The target is the bacterial molecular chaperone DnaJ, and the sequence used here may represent only one domain of it. The site is a largely helical surface with adjoining loops, and the binder is a nanobody.

Target sequence: MTKRSETFLSLVHSDPANPLFRFSLGQCLLQEGKAQDALIHLEKAAAAKADWMMPKILLGKCYLALGQKEPAKVVLQEALQCAVSQGHEDPEAELRVLLSQL

Starting nanobody: QVQLQESGGGLVQAGGSLRLSCAASGSTSRIEIMGWYRQAPGKEREQVAGINVDGSALYADSVKGRFTISRDNDTVYLQMNSLKPEDTAVYYCAAVPEYNGYDPSAYQYWGQGTQVTVSS

Structure prediction before any mutation:
């Protein structure tokens, strides 16, 4: 049986520089409970565009799943800055709650 | 197996707007990613925008702030505002269906392309 993440793995293999493919793979791997496998892909997606909020949020959650509280705080603060500057009210509220618990 | 039908291309003066649309059909599984690429004469095809099933969107730096991608199920749209002559290209719809366990292909499917011409 093939998991949903294998679709995105094939895409990343064919176009490794595409940040949306990287993000989608990382997102899917994290949803599958494979935080360690998701880590590199979410890191690459977050690094690809400094103003792209969603990979930073998922990378932070990925770090938390791996018990890495300090890197999680850093990237979630970056995501919060994106949410504030870009007017993303619901993500901003979620991020403030999440950061308060760290 | 996935068929992509683009529409909305054409000729427009600089500063104008166009809205492209693309409907996907024939897929037996959910379409995971939809997007728009473009290719100008003598240049490589480049990704303009993409959107996944969860609504996360990505834009090329050259179009950010001017173009908006959106999606309604298996139909993707590209609202193109403040068009410039350098936006002139053939625009291609692309789609990636979810792998369903019976077809091992994870290939991206392509539309035939629609011409967008922006005159100065």
């Amino acid at each position: 049986m093939t998991k949903r993440s294998e679709t995105f793995l094939s895409l990343v293999h064919s176009d490794p520089a595409n940040p949306l493919f990287r993000f989608s793979l990382g997102q899917c791997l994290l949803q599958e409970g494979k935080a360690q496998d998701a880590l590199i892909h979410l890191e690459k997606a977050a690094a690809a565009k400094a103003d792209w909020m969603m990979p930073k949020i998922l990378l932070g959650k990925c770090y938390l799943a791996l018990g890495q509280k300090e890197p999680a705080k850093v990237v979630l603060q970056e995501a919060l800055q994106c949410a504030v500057s870009q007017g993303h009210e619901d993500p901003e509220a979620e991020l403030r709650v999440l950061l308060s618990q760290l | 197996q996935v068929q992509l039908q683009e529409s909305g291309g054409g000729l427009v003066q600089a500063g104008g707007s166009l809205r492209l649309s693309c409907a996907a059909s024939g897929s037996t599984s959910r379409i995971e990613i939809m997007g728009w690429y473009r290719q100008a004469p003598g240049k490589e095809r480049e990704q303009v925008a993409g959107i996944n099933v969860d609504g996360s969107a990505l834009y090329a730096d050259s179009v950010k702030g001017r173009f908006t991608i959106s999606r309604d199920n298996d139909t993707v749209y590209l609202q193109m505002n403040s068009l410039k002559p350098e936006d002139t290209a053939v625009y291609y719809c692309a789609a990636v269906p979810e792998y369903n366990g019976y077809d091992p292909s994870a290939y991206q499917y392509w539309g035939q392309g629609t011409q967008v011409t922006v005159s100065s």

Residues are numbered sequentially along each chain, without an antibody numbering scheme. The target's helices present hydrophobic F8, L11, L20, F21 and F23 among polar residues such as R4, S24 and Q27, while its loops contribute N18, K49, D51 and W52. All structures and effects on binding are computed, so they are plausible estimates rather than measurements. Each candidate is made from the parent sequence, meaning the best design up to that point, and replaces it only if predicted to bind better.

## Candidate 1: E32W

Binder E32, in CDR1, forms a salt bridge with target R4 and lies against target F8. With E32W, predicted affinity worsens. No reliable pose emerges, but losing the charge pair and adding a bulky ring are both plausible costs.

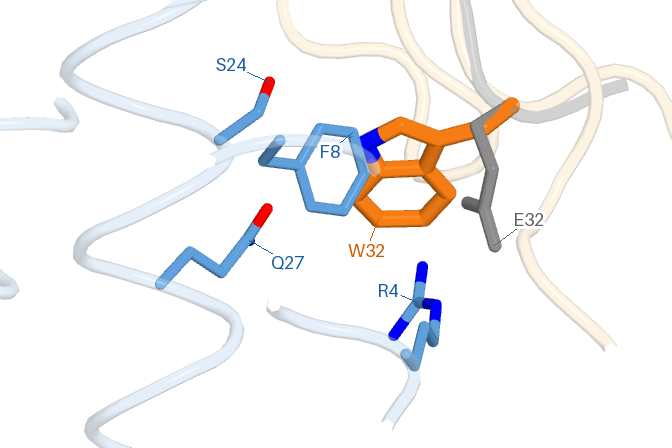
E32W is overlaid on the earlier pose, with the old side chain in gray, the new one in orange and target R4, F8, S24 and Q27 in blue. Dashes in these pictures mark polar contacts in a single prediction; only those that persist from model to model count as bonds in the text.

## Candidate 2: Y59S

Binder Y59, in CDR2, makes a backbone hydrogen bond to target K49. The Y59S variant roughly matches the parent sequence in modelled affinity and is not kept. Serine only grazes K49, which suggests that neither the ring nor that bond contributes much.

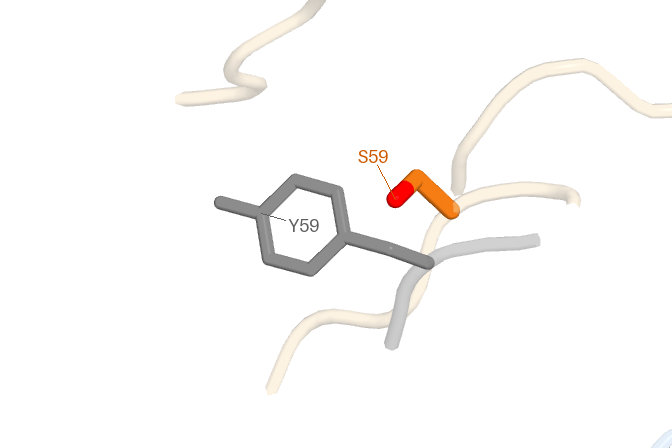
Y59S is shown with no target residue near enough to draw.

## Candidate 3: S56R

Binder S56, in CDR2, rests against target F23. Applied to the parent sequence, S56R is predicted to disfavor binding. The variant cannot be placed with confidence, though a long, charged side chain may fit poorly where serine sits.

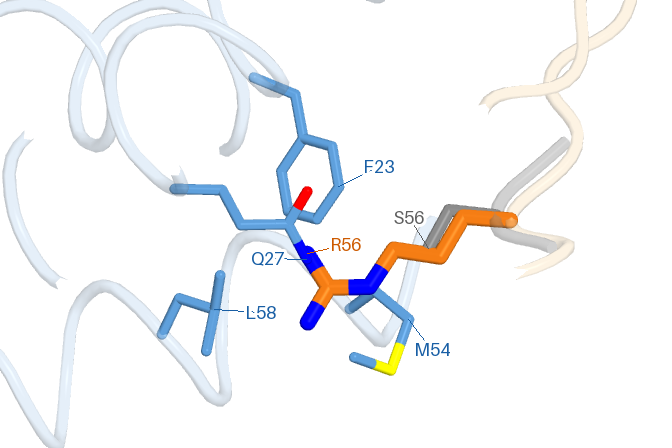
S56R is overlaid on the earlier pose beside target F23, Q27, M54 and L58.

## Candidate 4: V53S

Binder V53, in CDR2, makes only glancing contact with target R4. Here V53S raises predicted binding and is carried forward. Serine hydrogen-bonds to R4, and neighboring binder D54 gains a hydrogen bond to target Q31. The hydroxyl probably helps by offering arginine a polar partner, which valine cannot do.

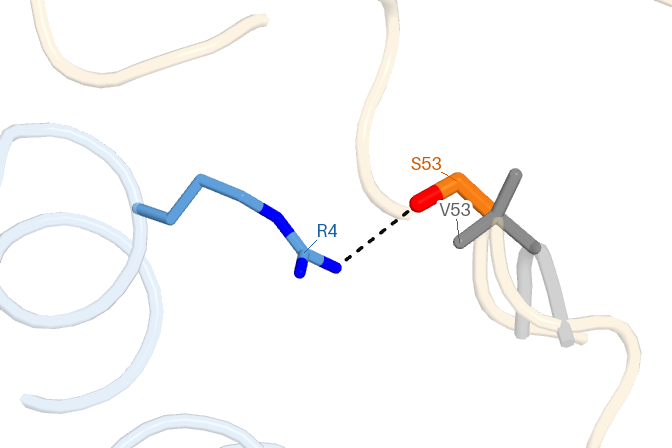
V53S is shown beside target R4.

## Candidate 5: N52Q

Binder N52, in CDR2, hydrogen-bonds to target S24 and Q27. Built from the parent sequence, the N52Q variant is predicted to be much the weaker binder. Its pose is uncertain, but glutamine's extra methylene may push the amide out of register with both partners.

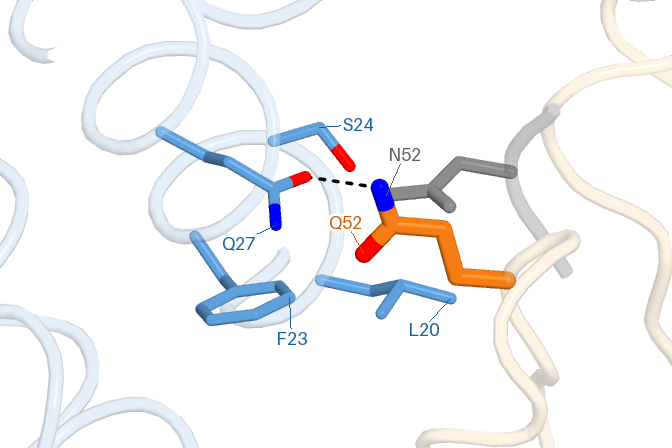
N52Q is shown with target L20, F23, S24 and Q27.

## Candidate 6: A57T and S105V

In the parent sequence, binder A57 in CDR2 brushes target W52, and binder S105 in CDR3 brushes target S10. With A57T and S105V together, affinity is expected to decrease. There is no dependable pose to explain the loss, and neither edit can be singled out.

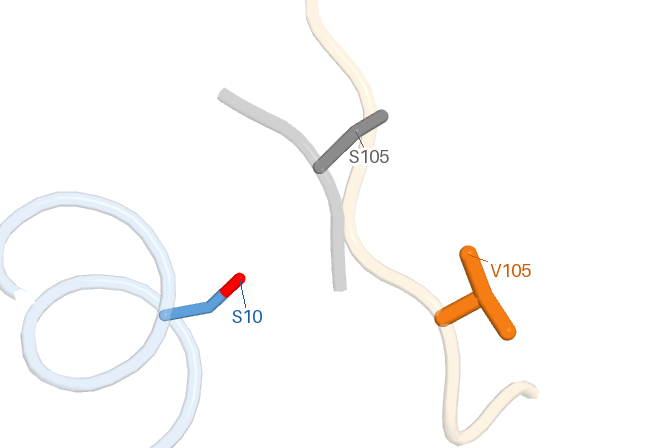
S105V is overlaid on the earlier pose near target S10.

## Candidate 7: A57S and A106M

Binder A57 and A106, the latter in CDR3, lie at the edge of contact with target W52 and S14, respectively. With A57S and A106M, predicted affinity worsens sharply. Methionine might crowd the target helix, but with paired edits and no trustworthy pose this remains conjecture.

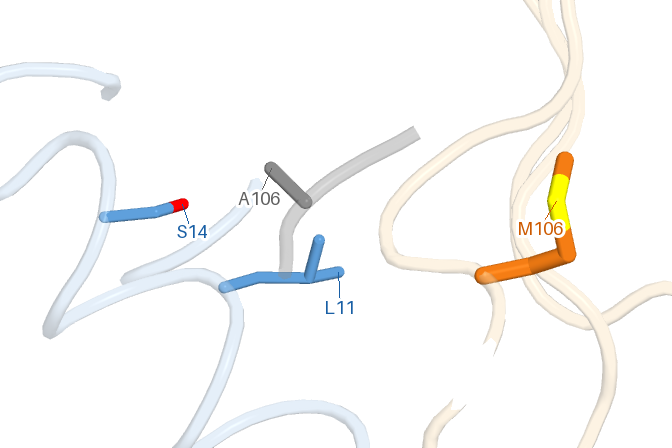
A106M is overlaid on the earlier pose near target L11 and S14.

## Candidate 8: D54F

Binder D54, in CDR2, forms a salt bridge with target R4, lies against Q27 and hydrogen-bonds to Q31. The D54F variant shows a large increase in computed affinity and becomes the parent sequence.

The ring nestles among target R4, F8, Q27, C28 and Q31. Binder R30 also comes to rest against target R4, and binder S56 gains a hydrogen bond to target Q27. Covering this partly hydrophobic patch apparently outweighs the lost polar bonds, which must compete with water.

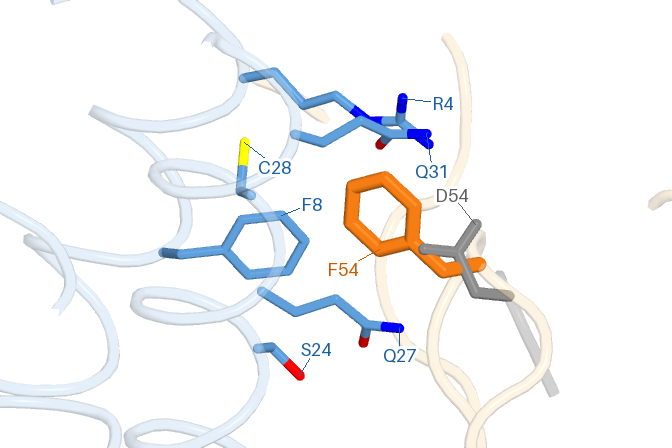
D54F is shown among target R4, F8, S24, Q27, C28 and Q31.

## Candidate 9: L58K

Binder L58, in CDR2, sits against target P19, L20, K49 and W52. Applied to the parent sequence, L58K strongly disfavors binding in the prediction. No convincing pose is found. Lysine would probably bring a charge into largely nonpolar surroundings, close to the like charge of target K49.

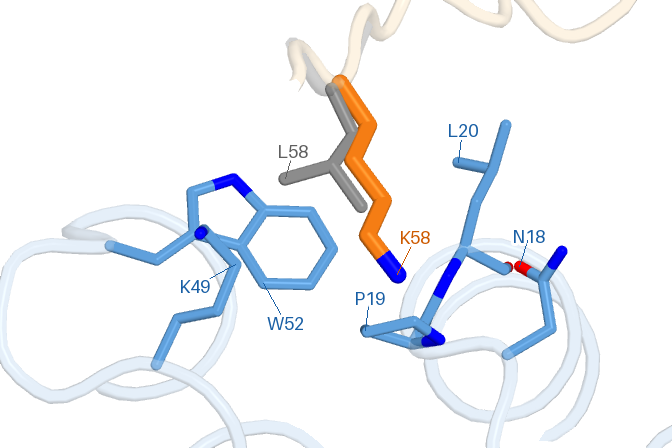
L58K is overlaid on the earlier pose among target N18, P19, L20, K49 and W52.

## Candidate 10: A57T and P104G

Binder A57 scarcely reaches target W52, and binder P104 in CDR3 only skims target S10. Here A57T and P104G raise modelled binding, and both are carried forward.

T57 makes a backbone hydrogen bond to W52, G104 has no consistent contact, and binder A106 settles against target T7. Replacing rigid proline with glycine may let CDR3 adjust, although the contributions of the edits cannot be separated.

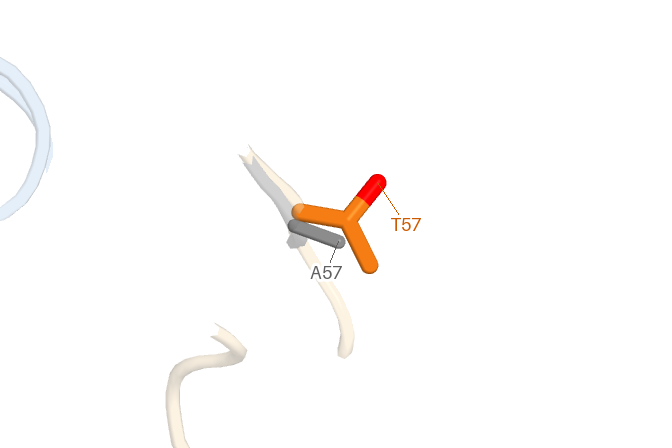
A57T is shown with no target residue within drawing range.

## Candidate 11: N52S

Binder N52 still hydrogen-bonds to target S24 and Q27. The N52S variant is predicted to be a far weaker binder than the parent sequence. Serine loses both bonds and hardly reaches S24. Since the longer glutamine also fares badly, the position appears to need asparagine's particular reach and geometry.

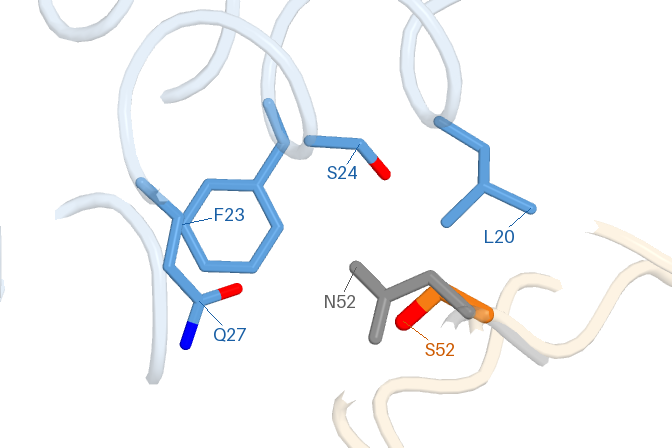
N52S is shown with target L20, F23, S24 and Q27.

## Candidate 12: S56R and Y59F

Binder S56 contacts target F23 and hydrogen-bonds to Q27, while binder Y59 lightly touches target K49. With S56R and Y59F, affinity is expected to fall steeply.

Arginine lies against target F23 and M54 but lacks the Q27 bond, and F59 remains marginal. S56R is the likelier cause, because it is also unfavorable alone, whereas position 59 tolerates serine.

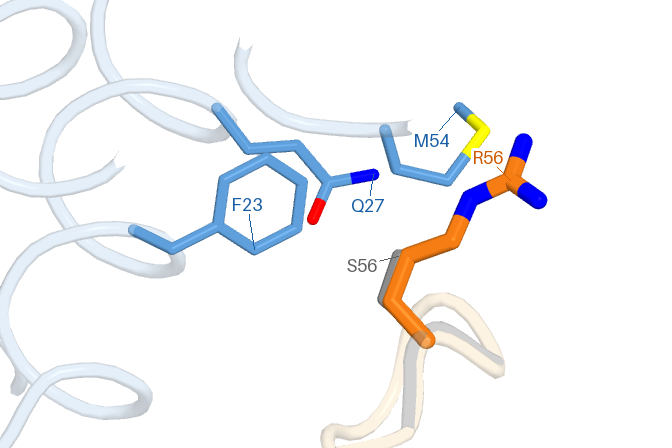
S56R is shown with target F23, Q27 and M54.

## Candidate 13: D103P

Binder D103, in CDR3, has no persistent contact with the target. With D103P, predicted affinity is about maintained, and the edit is not kept. Proline likewise finds no steady partner, so this side chain probably matters little to the interface.

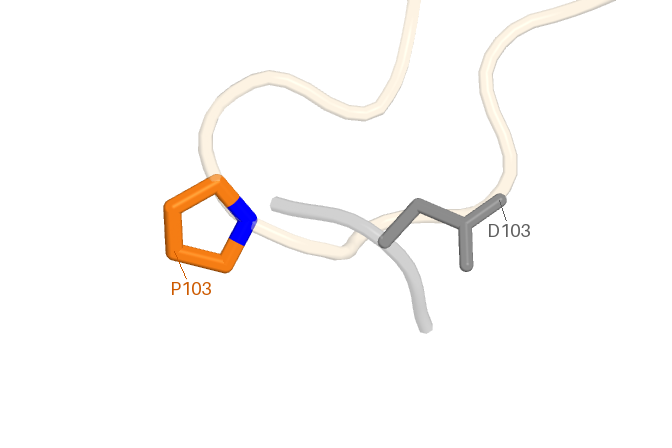
D103P is shown with the old binder overlaid on the new pose and no target residue close enough to draw.

## Candidate 14: T57L and E98K

Binder T57 makes a backbone hydrogen bond to target W52, and binder E98 in CDR3 leans on target K3. The variant carrying T57L and E98K approximately matches the parent sequence in computed affinity and is set aside.

L57 retains the backbone bond, while K98 only grazes target T2, R4 and T7. Both positions seem tolerant, although opposing effects could cancel.

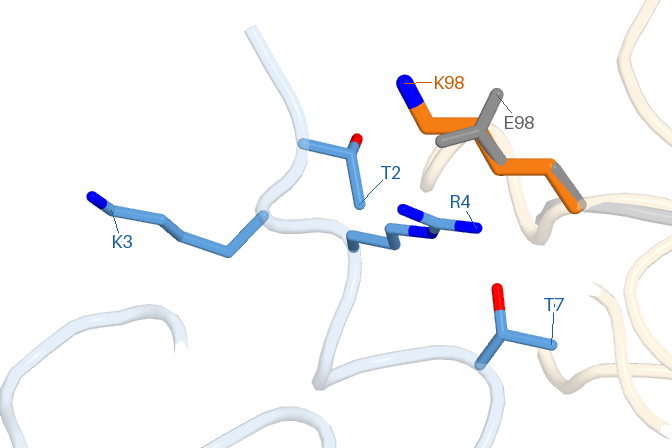
E98K is shown with target T2, K3, R4 and T7.

## Candidate 15: E32D

Binder E32 now contacts target R4, T7 and F8 and retains its salt bridge to R4. Applied to the parent sequence, E32D is predicted to disfavor binding.

Aspartate still touches T7 and F8 and adds a hydrogen bond to T7, but the salt bridge disappears and binder F54 loses its packing against target F8. Taken with E32W, this suggests that both charge and length matter.

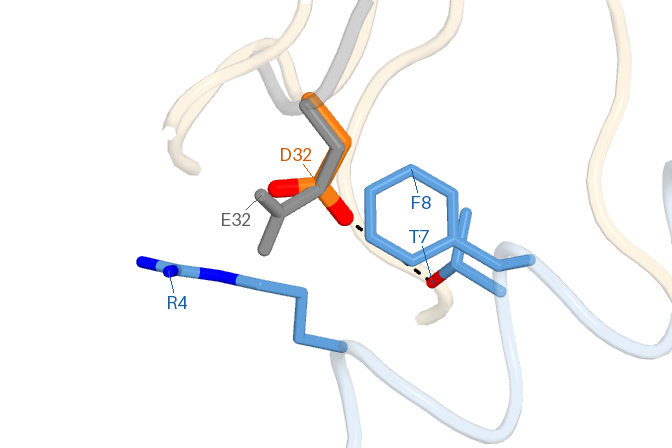
E32D is shown with target R4, T7 and F8.

## Candidate 16: G50D and S56T

Binder G50, in CDR2, just reaches target L20, while binder S56 contacts target F23 and hydrogen-bonds to Q27. Here G50D and S56T greatly lower predicted binding.

Both new side chains press against L20, and T56 also meets target F23 and M54 but loses the Q27 bond. Binder Q47 loses its hydrogen bond to target N18, and binder K64 approaches the like charge of target K49. A carboxylate against leucine and the lost bonds could each contribute.

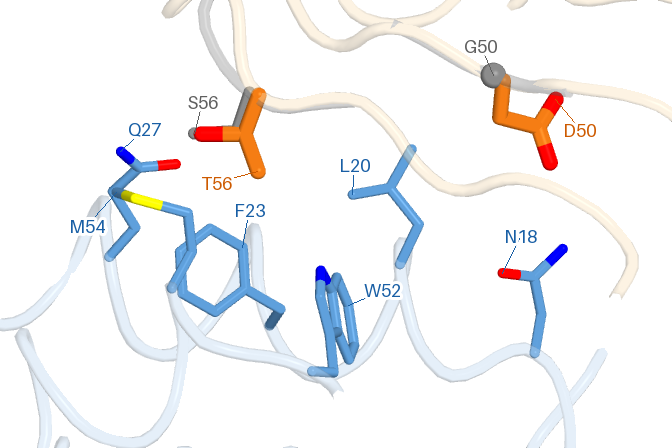
S56T and G50D are shown with target N18, L20, F23, Q27, W52 and M54.

## Candidate 17: V96F and Y99S

In CDR3, binder V96 contacts target L11, while binder Y99 lies against target E6 and T7 and makes a backbone hydrogen bond to T7. The variant with V96F and Y99S is predicted to be the stronger binder and becomes the parent sequence.

F96 reaches target F21 as well as L11, and S99 keeps the backbone bond. Binder A106 shifts its packing from target T7 to S10 while losing a backbone bond to S10, and binder E32 no longer rests on T7. Broader hydrophobic contact by phenylalanine is a plausible explanation, though neither edit is tested alone.

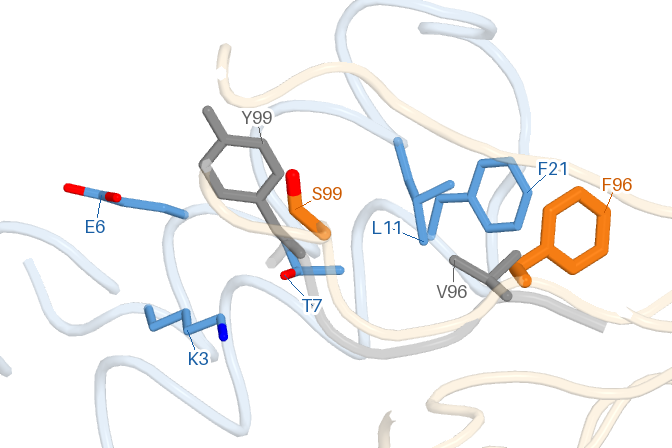
Y99S and V96F are shown with target K3, E6, T7, L11 and F21.

## Candidate 18: I33M and G50M

Binder I33, in CDR1, sits against target F8, L20 and F21, and binder G50 has slight contact with L20. Given I33M and G50M, modelled affinity decreases.

M33 exchanges target F8 for L11, and M50 presses against L20. Binder E32 regains contact with target T7, while binder K64 nears target K49. The lost F8 contact, crowding at position 50 or charge repulsion might be responsible.

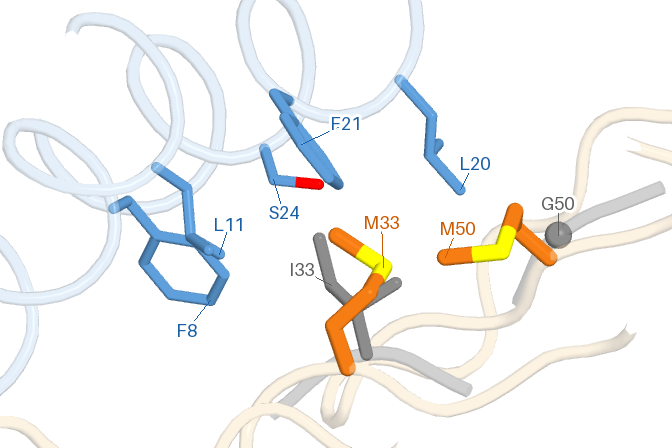
I33M and G50M are shown with target F8, L11, L20, F21 and S24.

## Candidate 19: L58F and S105L

Binder L58 contacts target P19, L20, K49 and W52, and binder S105 skims target S10. With L58F and S105L, predicted affinity stays about level, and neither edit is kept.

F58 retains the same partners, while L105 makes no stable contact. Set against L58K, this suggests that hydrophobic character matters more than exact shape at position 58.

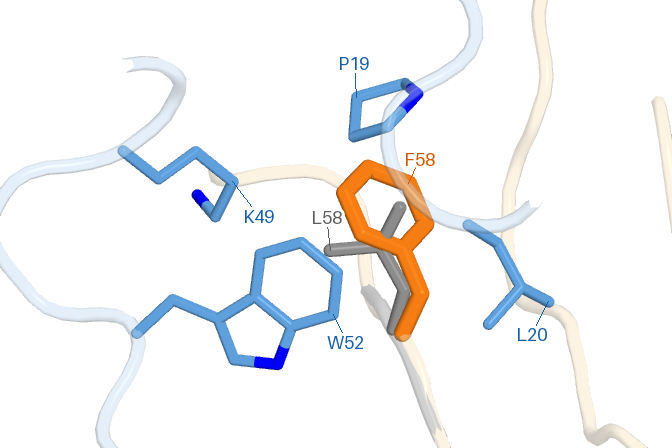
L58F is shown with target P19, L20, K49 and W52.

## The final design and the target's preferences

The best design is candidate 17, which carries V53S, D54F, A57T, V96F, Y99S and P104G and is predicted to bind far better than the starting nanobody.

Final sequence: QVQLQESGGGLVQAGGSLRLSCAASGSTSRIEIMGWYRQAPGKEREQVAGINSFGSTLYADSVKGRFTISRDNDTVYLQMNSLKPEDTAVYYCAAFPESNGYDGSAYQYWGQGTQVTVSS

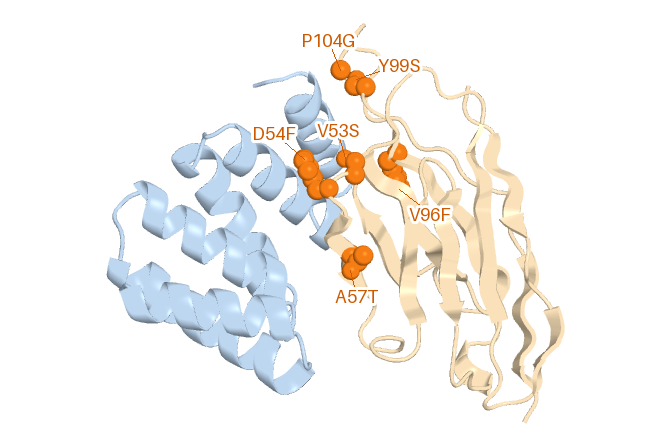
The final complex is shown with the target in pale blue, the binder in pale orange and the side chains that differ from the start as orange spheres.

The predictions favor a binder that covers the target's hydrophobic patches with nonpolar side chains. The clearest case is phenylalanine at binder position 54, beside target F8 and C28. Binder position 58 accepts leucine or phenylalanine against target P19, L20 and W52. Binder I33 and F96 together cover target F8, L11, L20 and F21, although their support comes from paired edits.

Around this packing, the predictions favor polar groups of suitable reach: glutamate at binder position 32 and serine at 53 for target R4, asparagine at 52 for target S24 and Q27, and serine at 56 beside target F23 and Q27. Binder positions 57 and 99 make backbone hydrogen bonds and appear less particular about their side chains, while 59 and 103 tolerate the single edits tried. Framework residues Q47, D61 and K64 pair with target N18, K49 and D51, respectively, but their importance is untested.

The predictions disfavor lengthening or shortening binder N52, giving up the salt bridge of E32, and placing a positive charge at 56 or 58. Position 50 is probably best left as glycine, although it is never edited alone. Even conservative edits carry a predicted cost at this site when a polar contact depends on side-chain length.